Interviewer: The target is a phage transcriptional regulator from Bacillaceae: MEYKCRLRVILAEKEIKHGDFAKQINTSAAAFSSIVNNHTLPSFETTYKISEVLEMDIKEIWVRIRNDL

The starting antibody Fv, numbered sequentially along each chain, is: VH: QVQLVQSGAEVKKPGASVKVSCKASGYSFTSYRINWMRQAPGQGLEWMGWIYPQSRKITYADKFQGRVTFTLDTSISTAYMELSRLRSDDTAVYYCARLNLNLPTVRRDDNIWGQGTLVTVSS VL: DVVMTQSPLSLPVTLGQPASISCRSSQSLLNSFGLTKLHWYLQKPGQSPQLLIYLASNRVSGVPDRFSGSGSGTDFTLKISRVEAEDVGVYYCMQTLQSPYTFGQGTKLEIK

Folding the sequences together gives this model.
């Protein structure tokens, strides 16, 4: 995957429980776990909703990782 | 516990500048926006803008664009608001705040305002 | 700018009786994700504002359940089911749908 999801660190720093956050953004616990563990990217709409709720830019949440190493 | 502690009251003459500090403690300073508001004596509240310490992105309310500057010193978890070319109608209590209005569950310390800084502008 | 209009501006209430404060916005505060960006603050005498209700109807943890928020679109109400002495102060509605964030004029609640 070319992107690193920072949600685990972000939610820990903000003291937000994963289950509560998943409910806020209308995402199942399983789908949210997949996003947090870098198994899937969220839909475009879910990505913007996460950005709005956290008051963070999308690029601050999903950081591009270079593959040329 | 989460706190925002502001610098003390200031008396200024018209045309001068004032710089108000806002020191954060009890949370990760870089993880949340700092909003600035003011309240003229006997009047309502007015939003001035925000700064996000992590990215250093800023939004100024249009009314203050060109006169207000938000800055940071992250080594001491402190935000600053500087207002230049002061006028008598800039006399107000200035507040910094962590608002956090979109959280799934908002506790009292998730929305925290500083104690306020009175700035008096008089001839 | 979104204009926030509160009524009444002065609200004398007998201790133990209900109180109701209205807030009207110049445009809908509902965003595209179904969140209503309307919040209620109380500023007690000599203190900084404190949040009571966020996103129209959600009570901040620790705020007494006698406080409730309701409304949608452009019309919002804060209710206090049984006013206590500690409820004295100025109440503000605030919108965060768009910049600049704006407040109502305030409603001064006092015990008569």
């Amino acid at each position: 995957m070319e992107y690193k999801c920072r949600l685990r660190v972000i939610l820990a720093e903000k003291e937000i429980k994963h289950g509560d956050f998943a409910k806020q953004i209308n995402t199942s616990a399983a789908a949210f776990s997949s996003i947090v563990n870098n198994h899937t990217l969220p839909s475009f709409e879910t990505t913007y909703k996460i950005s709005e709720v956290l008051e963070m830019d999308i690029k601050e949440i999903w950081v591009r990782i270079r593959n040329d190493l | 516990q989460v706190q925002l502690v502001q610098s003390g009251a200031e008396v200024k003459k018209p045309g001068a500048s004032v710089k108000v500090s806002c020191k954060a403690s009890g949370y990760s300073f870089t993880s949340y926006r700092i909003n600035w508001m003011r309240q003229a004596p006997g009047q309502g509240l007015e939003w001035m803008g925000w700064i996000y310490p992590q990215s250093r992105k800023i939004t100024y309310a249009d009314k203050f664009q060109g006169r207000v500057t938000f800055t940071l010193d992250t080594s001491i978890s402190t935000a600053y608001m500087e207002l230049s070319r002061l006028r008598s109608d800039d006399t107000a209590v200035y507040y910094c705040a962590r608002l956090n209005l979109n959280l799934p569950t908002v506790r009292r310390d998730d929305n925290i305002w500083g104690q306020g800084t009175l700035v008096t502008v008089s001839s | 700018d979104v204009v926030m209009t509160q009524s009444p501006l002065s609200l004398p209430v007998t201790l133990g009786q209900p109180a109701s404060i209205s807030c009207r916005s110049s445009q809908s505060l509902l965003n595209s994700f179904g969140l209503t960006k309307l919040h209620w603050y109380l500023q007690k005498p000599g203190q900084s504002p404190q949040l009571l209700i966020y996103l129209a109807s959600n009570r901040v943890s620790g705020v007494p359940d006698r406080f409730s928020g309701s409304g949608s679109g452009t019309d919002f109400t804060l209710k206090i089911s049984r006013v206590e002495a500690e409820d004295v102060g100025v109440y503000y509605c605030m919108q965060t749908l768009q910049s600049p964030y704006t407040f109502g004029q305030g409603t001064k609640l006092e015990i008569k």

Designer: All structures and binding outcomes here are predictions, with no measured affinities behind them.

Interviewer: What happens with VH S31F+Y32L, in CDR-H1?

Designer: The variant ranks worse than the start. Originally, VH S31 hydrogen-bonds to target E13 and, through its backbone, to target K14, while VH Y32 rests against that lysine and bonds to its backbone. Both mutations remove a hydroxyl, which may matter, but there is no reliable model of the new complex, and neither can be blamed alone.

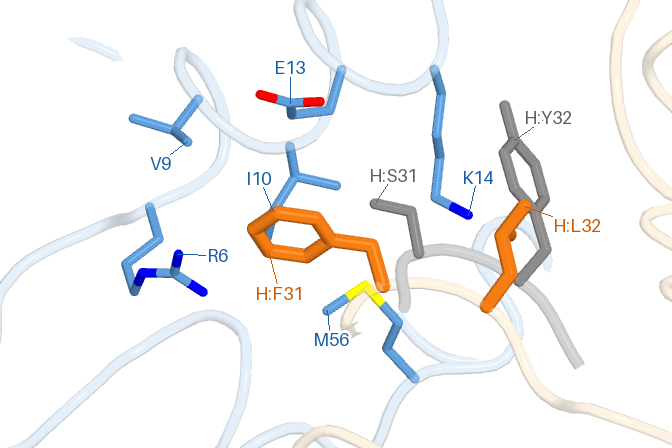
VH S31F+Y32L near target E13 and K14, with old side chains gray, new ones orange and target residues blue. Dashes in these pictures mark polar contacts in a single prediction; the discussion ignores those that don't recur across predictions.

Interviewer: And VH L103S, in CDR-H3?

Designer: It ranks about the same. The leucine lies against target I16, whereas serine only grazes target Q24. Elsewhere, VH R33 gains a hydrogen bond to the backbone of target E55, perhaps offsetting the lost hydrophobic contact. Leucine stays.

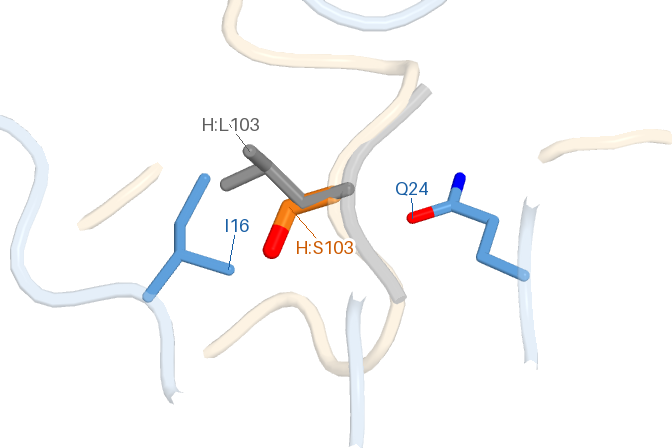
VH L103S with target I16 and Q24.

Interviewer: How about VH R33S + VL L35Y, in CDR-H1 and CDR-L1?

Designer: That pair is predicted to bind worse. In the baseline, VH R33 forms a salt bridge with target E55, and VL L35 just brushes target Q24. Losing the charge pair is a plausible cause, though the variant's pose is uncertain and the tyrosine could contribute.

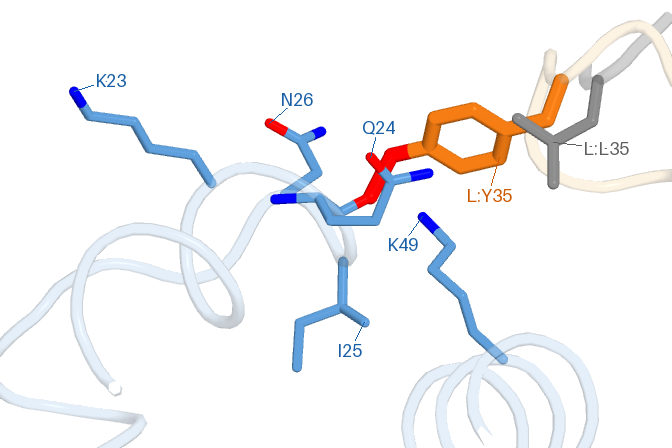
VL L35Y with target K23, Q24, I25, N26 and K49.

Interviewer: What does VH Q54W + VL N31K do?

Designer: The ranking hardly moves, so the start remains the baseline. In CDR-H2, tryptophan settles against target R6, which glutamine scarcely reaches. In CDR-L1, lysine touches target E52 but lacks the asparagine's hydrogen bond to it. VH N102 and L103 gain contacts, while VH Y52, S55 and K57 lose some with target E60 and D57, so the changes may cancel.

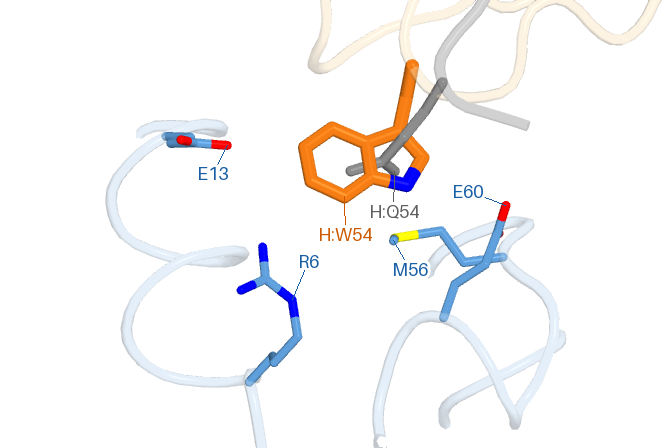
VH Q54W with target R6, E13, M56 and E60.

Interviewer: And VH S31Y+N102Y?

Designer: It underperforms in silico. VH N102, in CDR-H3, hydrogen-bonds to the backbone of target E52 and sits against target V53, while VH S31 bonds to target E13. Tyrosines may be too bulky to replace these small polar residues, but without a dependable pose or separate variants, that is an inference.

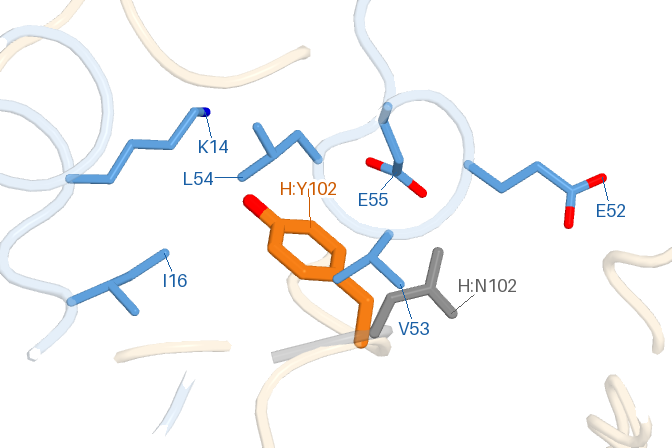
VH N102Y with target residues including E52, V53 and E55.

Interviewer: What about VH S31A alone?

Designer: This one ranks better and becomes the baseline. Alanine gives up the hydrogen bond to target E13, but nestles against target E13 and K14 and keeps the backbone bond to the latter. A compact fit seems to count for more here than the hydroxyl. Other shifts may contribute: VH R33 bonds to the backbone of target E55 and VH K57 gains a salt bridge to target E60, although VH P104 loses contact with target I16.

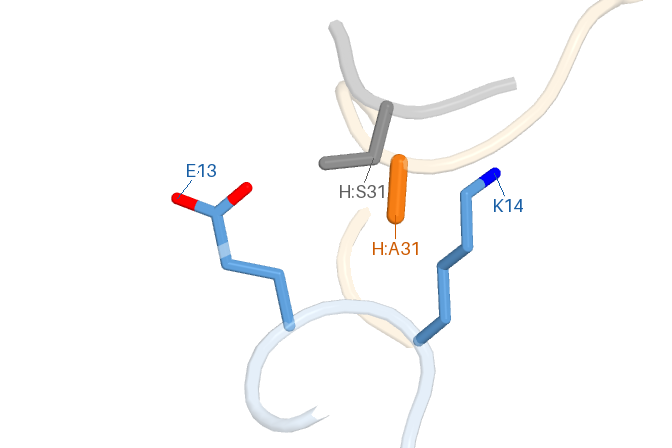
VH S31A with target E13 and K14.

Interviewer: How does VH R33T fare?

Designer: It is predicted to bind far worse. The arginine engages target E55 through packing, a salt bridge and a hydrogen bond to its backbone. The variant cannot be placed with confidence, but short, neutral threonine probably cannot do those jobs. The same reasoning fits the earlier serine at this position.

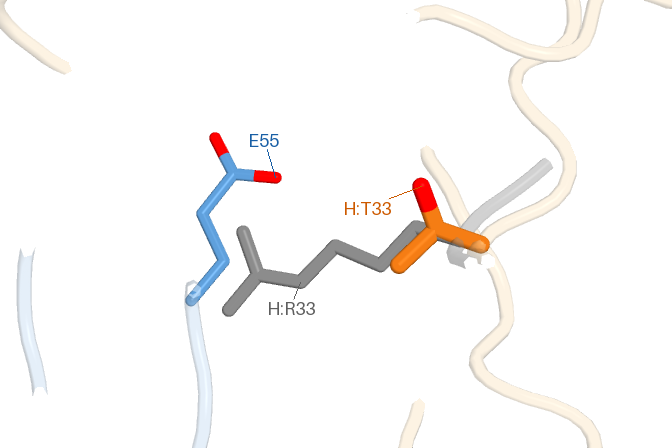
VH R33T with target E55.

Interviewer: And VH S28I, also in CDR-H1?

Designer: It outperforms the baseline in silico and is carried forward. Serine hardly reaches target E13, whereas isoleucine packs against it. Glutamate has nonpolar carbons beneath its charged tip, and these probably offer a hydrophobic side chain some useful surface.

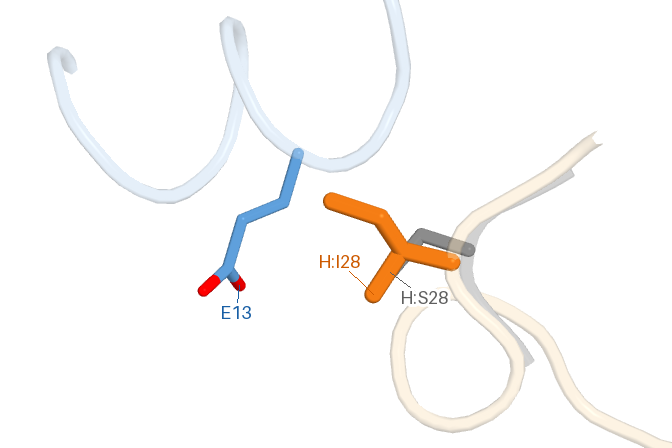
VH S28I with target E13.

Interviewer: What comes of VH Y32E?

Designer: It ranks far worse. Glutamate makes a salt bridge with target K14, but the tyrosine's packing and its hydrogen bond to that lysine's backbone disappear. VH N102 adds a bond to the backbone of target V53. Apparently neither gain replaces the tyrosine, perhaps because charged groups pay heavily for shedding water.

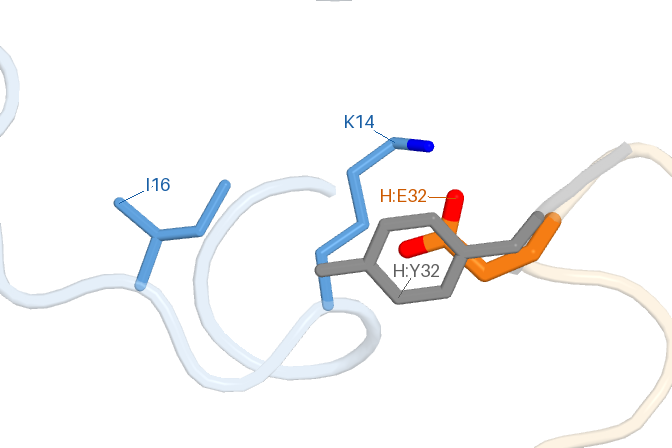
VH Y32E with target K14 and I16.

Interviewer: And VL Y101N, in CDR-L3?

Designer: Predicted binding is essentially unchanged, and the baseline stands. Tyrosine only skims target E55, and asparagine has no consistent contact, so there seems to be little to lose.

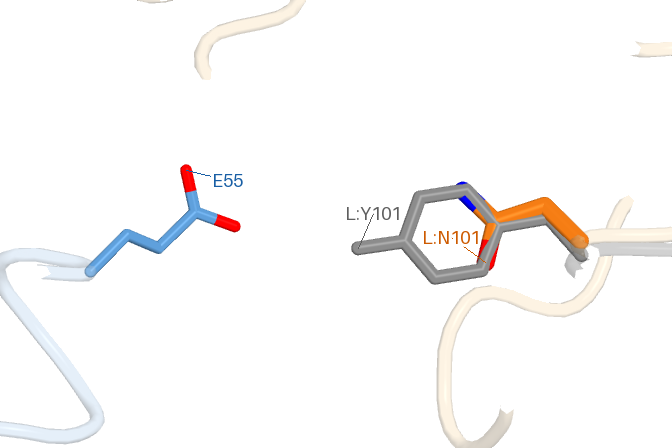
VL Y101N with target E55.

Interviewer: What about VH P104I+R107K, in CDR-H3?

Designer: The pair is predicted to bind better, and both mutations join the baseline. Proline lies against target D20 and Q24. Isoleucine keeps only the Q24 contact, but adds a backbone hydrogen bond to it. Replacing proline frees a backbone NH and relaxes the loop's geometry, which could allow that bond. Neither residue at VH 107 contacts the target steadily, so VH 104 is the likelier cause, though its effect is not isolated.

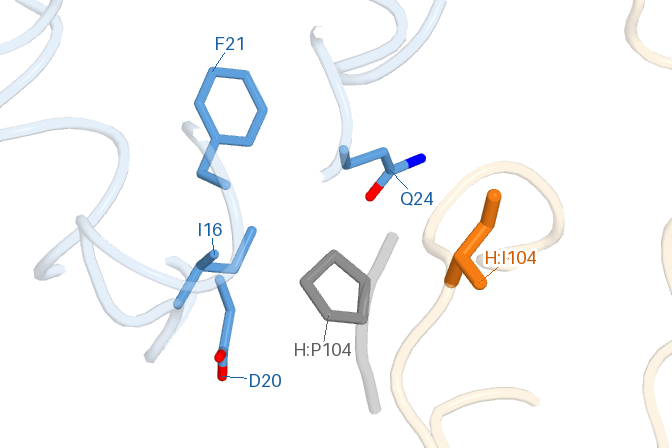
VH P104I with target I16, D20, F21 and Q24.

Interviewer: How does VH S55Y+R108H compare?

Designer: It underperforms by a wide margin in silico. In CDR-H2, VH S55 hydrogen-bonds to target E60. Tyrosine instead presses against target M56 and E60 and bonds to target R6. VH 108, in CDR-H3, has no stable contact before or after. The serine's short polar link may suit this spot better than a ring, but an indirect effect of the histidine remains possible.

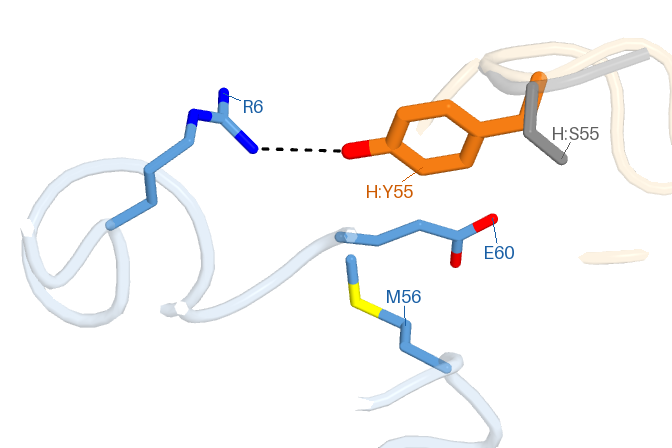
VH S55Y with target R6, M56 and E60.

Interviewer: And VH A31H?

Designer: That ranks far worse. Histidine hydrogen-bonds to target E13 and retains the backbone bond to target K14, but no longer packs against the lysine. Meanwhile VH I28 loses target E13, VH Y32 loses its bond to target K14, and VH Y52 trades packing on target M56 for a bond to target E60. The ring seems to displace its neighbours, consistent with the earlier variants carrying phenylalanine or tyrosine here.

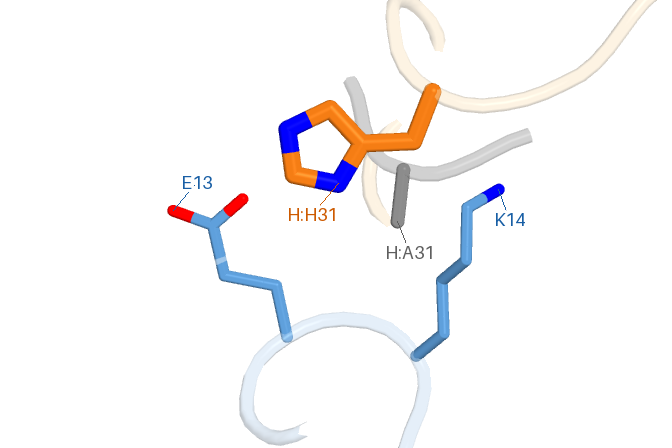
VH A31H with target E13 and K14.

Interviewer: What happens with VH S55R?

Designer: It is predicted to bind much worse. Arginine replaces the serine's hydrogen bond to target E60 with packing and a salt bridge, but brings its positive charge close to target R6. Repulsion may contribute, while excess size would account for both this and the tyrosine variant.

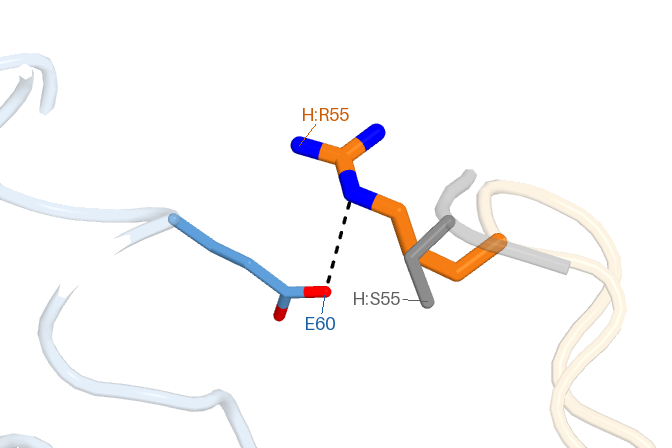
VH S55R with target E60.

Interviewer: And VH I28S+I104P?

Designer: The variant ranks far below the baseline. Serine again makes only glancing contact with target E13, and proline returns to target D20 and Q24 without the backbone hydrogen bond. Since VH K107 is still present, this supports the value of the two isoleucines together, without separating their shares.

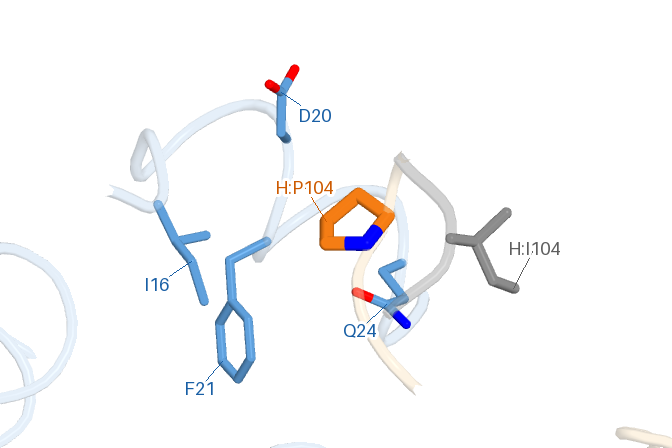
VH I104P with target I16, D20, F21 and Q24.

Interviewer: Which design is best overall?

Designer: The one carrying VH S28I+S31A+P104I+R107K. It ranks far better than the start, and its interface is modelled with moderate confidence. Its sequence is: VH: QVQLVQSGAEVKKPGASVKVSCKASGYIFTAYRINWMRQAPGQGLEWMGWIYPQSRKITYADKFQGRVTFTLDTSISTAYMELSRLRSDDTAVYYCARLNLNLITVKRDDNIWGQGTLVTVSS VL: DVVMTQSPLSLPVTLGQPASISCRSSQSLLNSFGLTKLHWYLQKPGQSPQLLIYLASNRVSGVPDRFSGSGSGTDFTLKISRVEAEDVGVYYCMQTLQSPYTFGQGTKLEIK

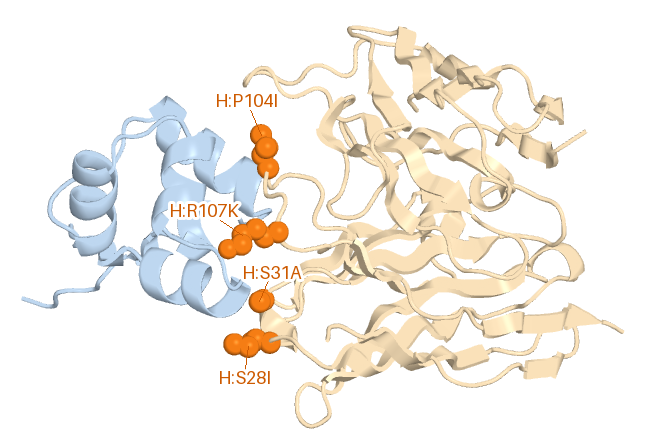
The final complex, with the target pale blue, the binder pale orange and side chains that differ from the start as orange spheres.

Interviewer: So what does this target want from a binder?

Designer: Around target E13 and K14, the predictions favor a close-fitting CDR-H1, with hydrophobic isoleucine at VH 28, small alanine at VH 31 and tyrosine at VH 32. They also favor arginine at VH 33 for target E55, a small hydrogen-bonding serine at VH 55 for target E60, and probably isoleucine over proline at VH 104 for target Q24.

Other modelled contacts are less directly tested. VH K57 pairs with target D57 and E60, VH Y52 covers target M56, and VH L103 meets target I16, although serine is tolerated there. VH N102, VL N31 and VL K37 make polar contacts with target E52, while aromatic VL F33 lies across target Y48, K49 and E52.

The predictions argue against bulk at VH 31 or 55, shortening VH R33, and trading the ring of VH Y32 for a negative charge. On this surface, a new salt bridge or hydrogen bond is not expected to help if it costs an existing close fit.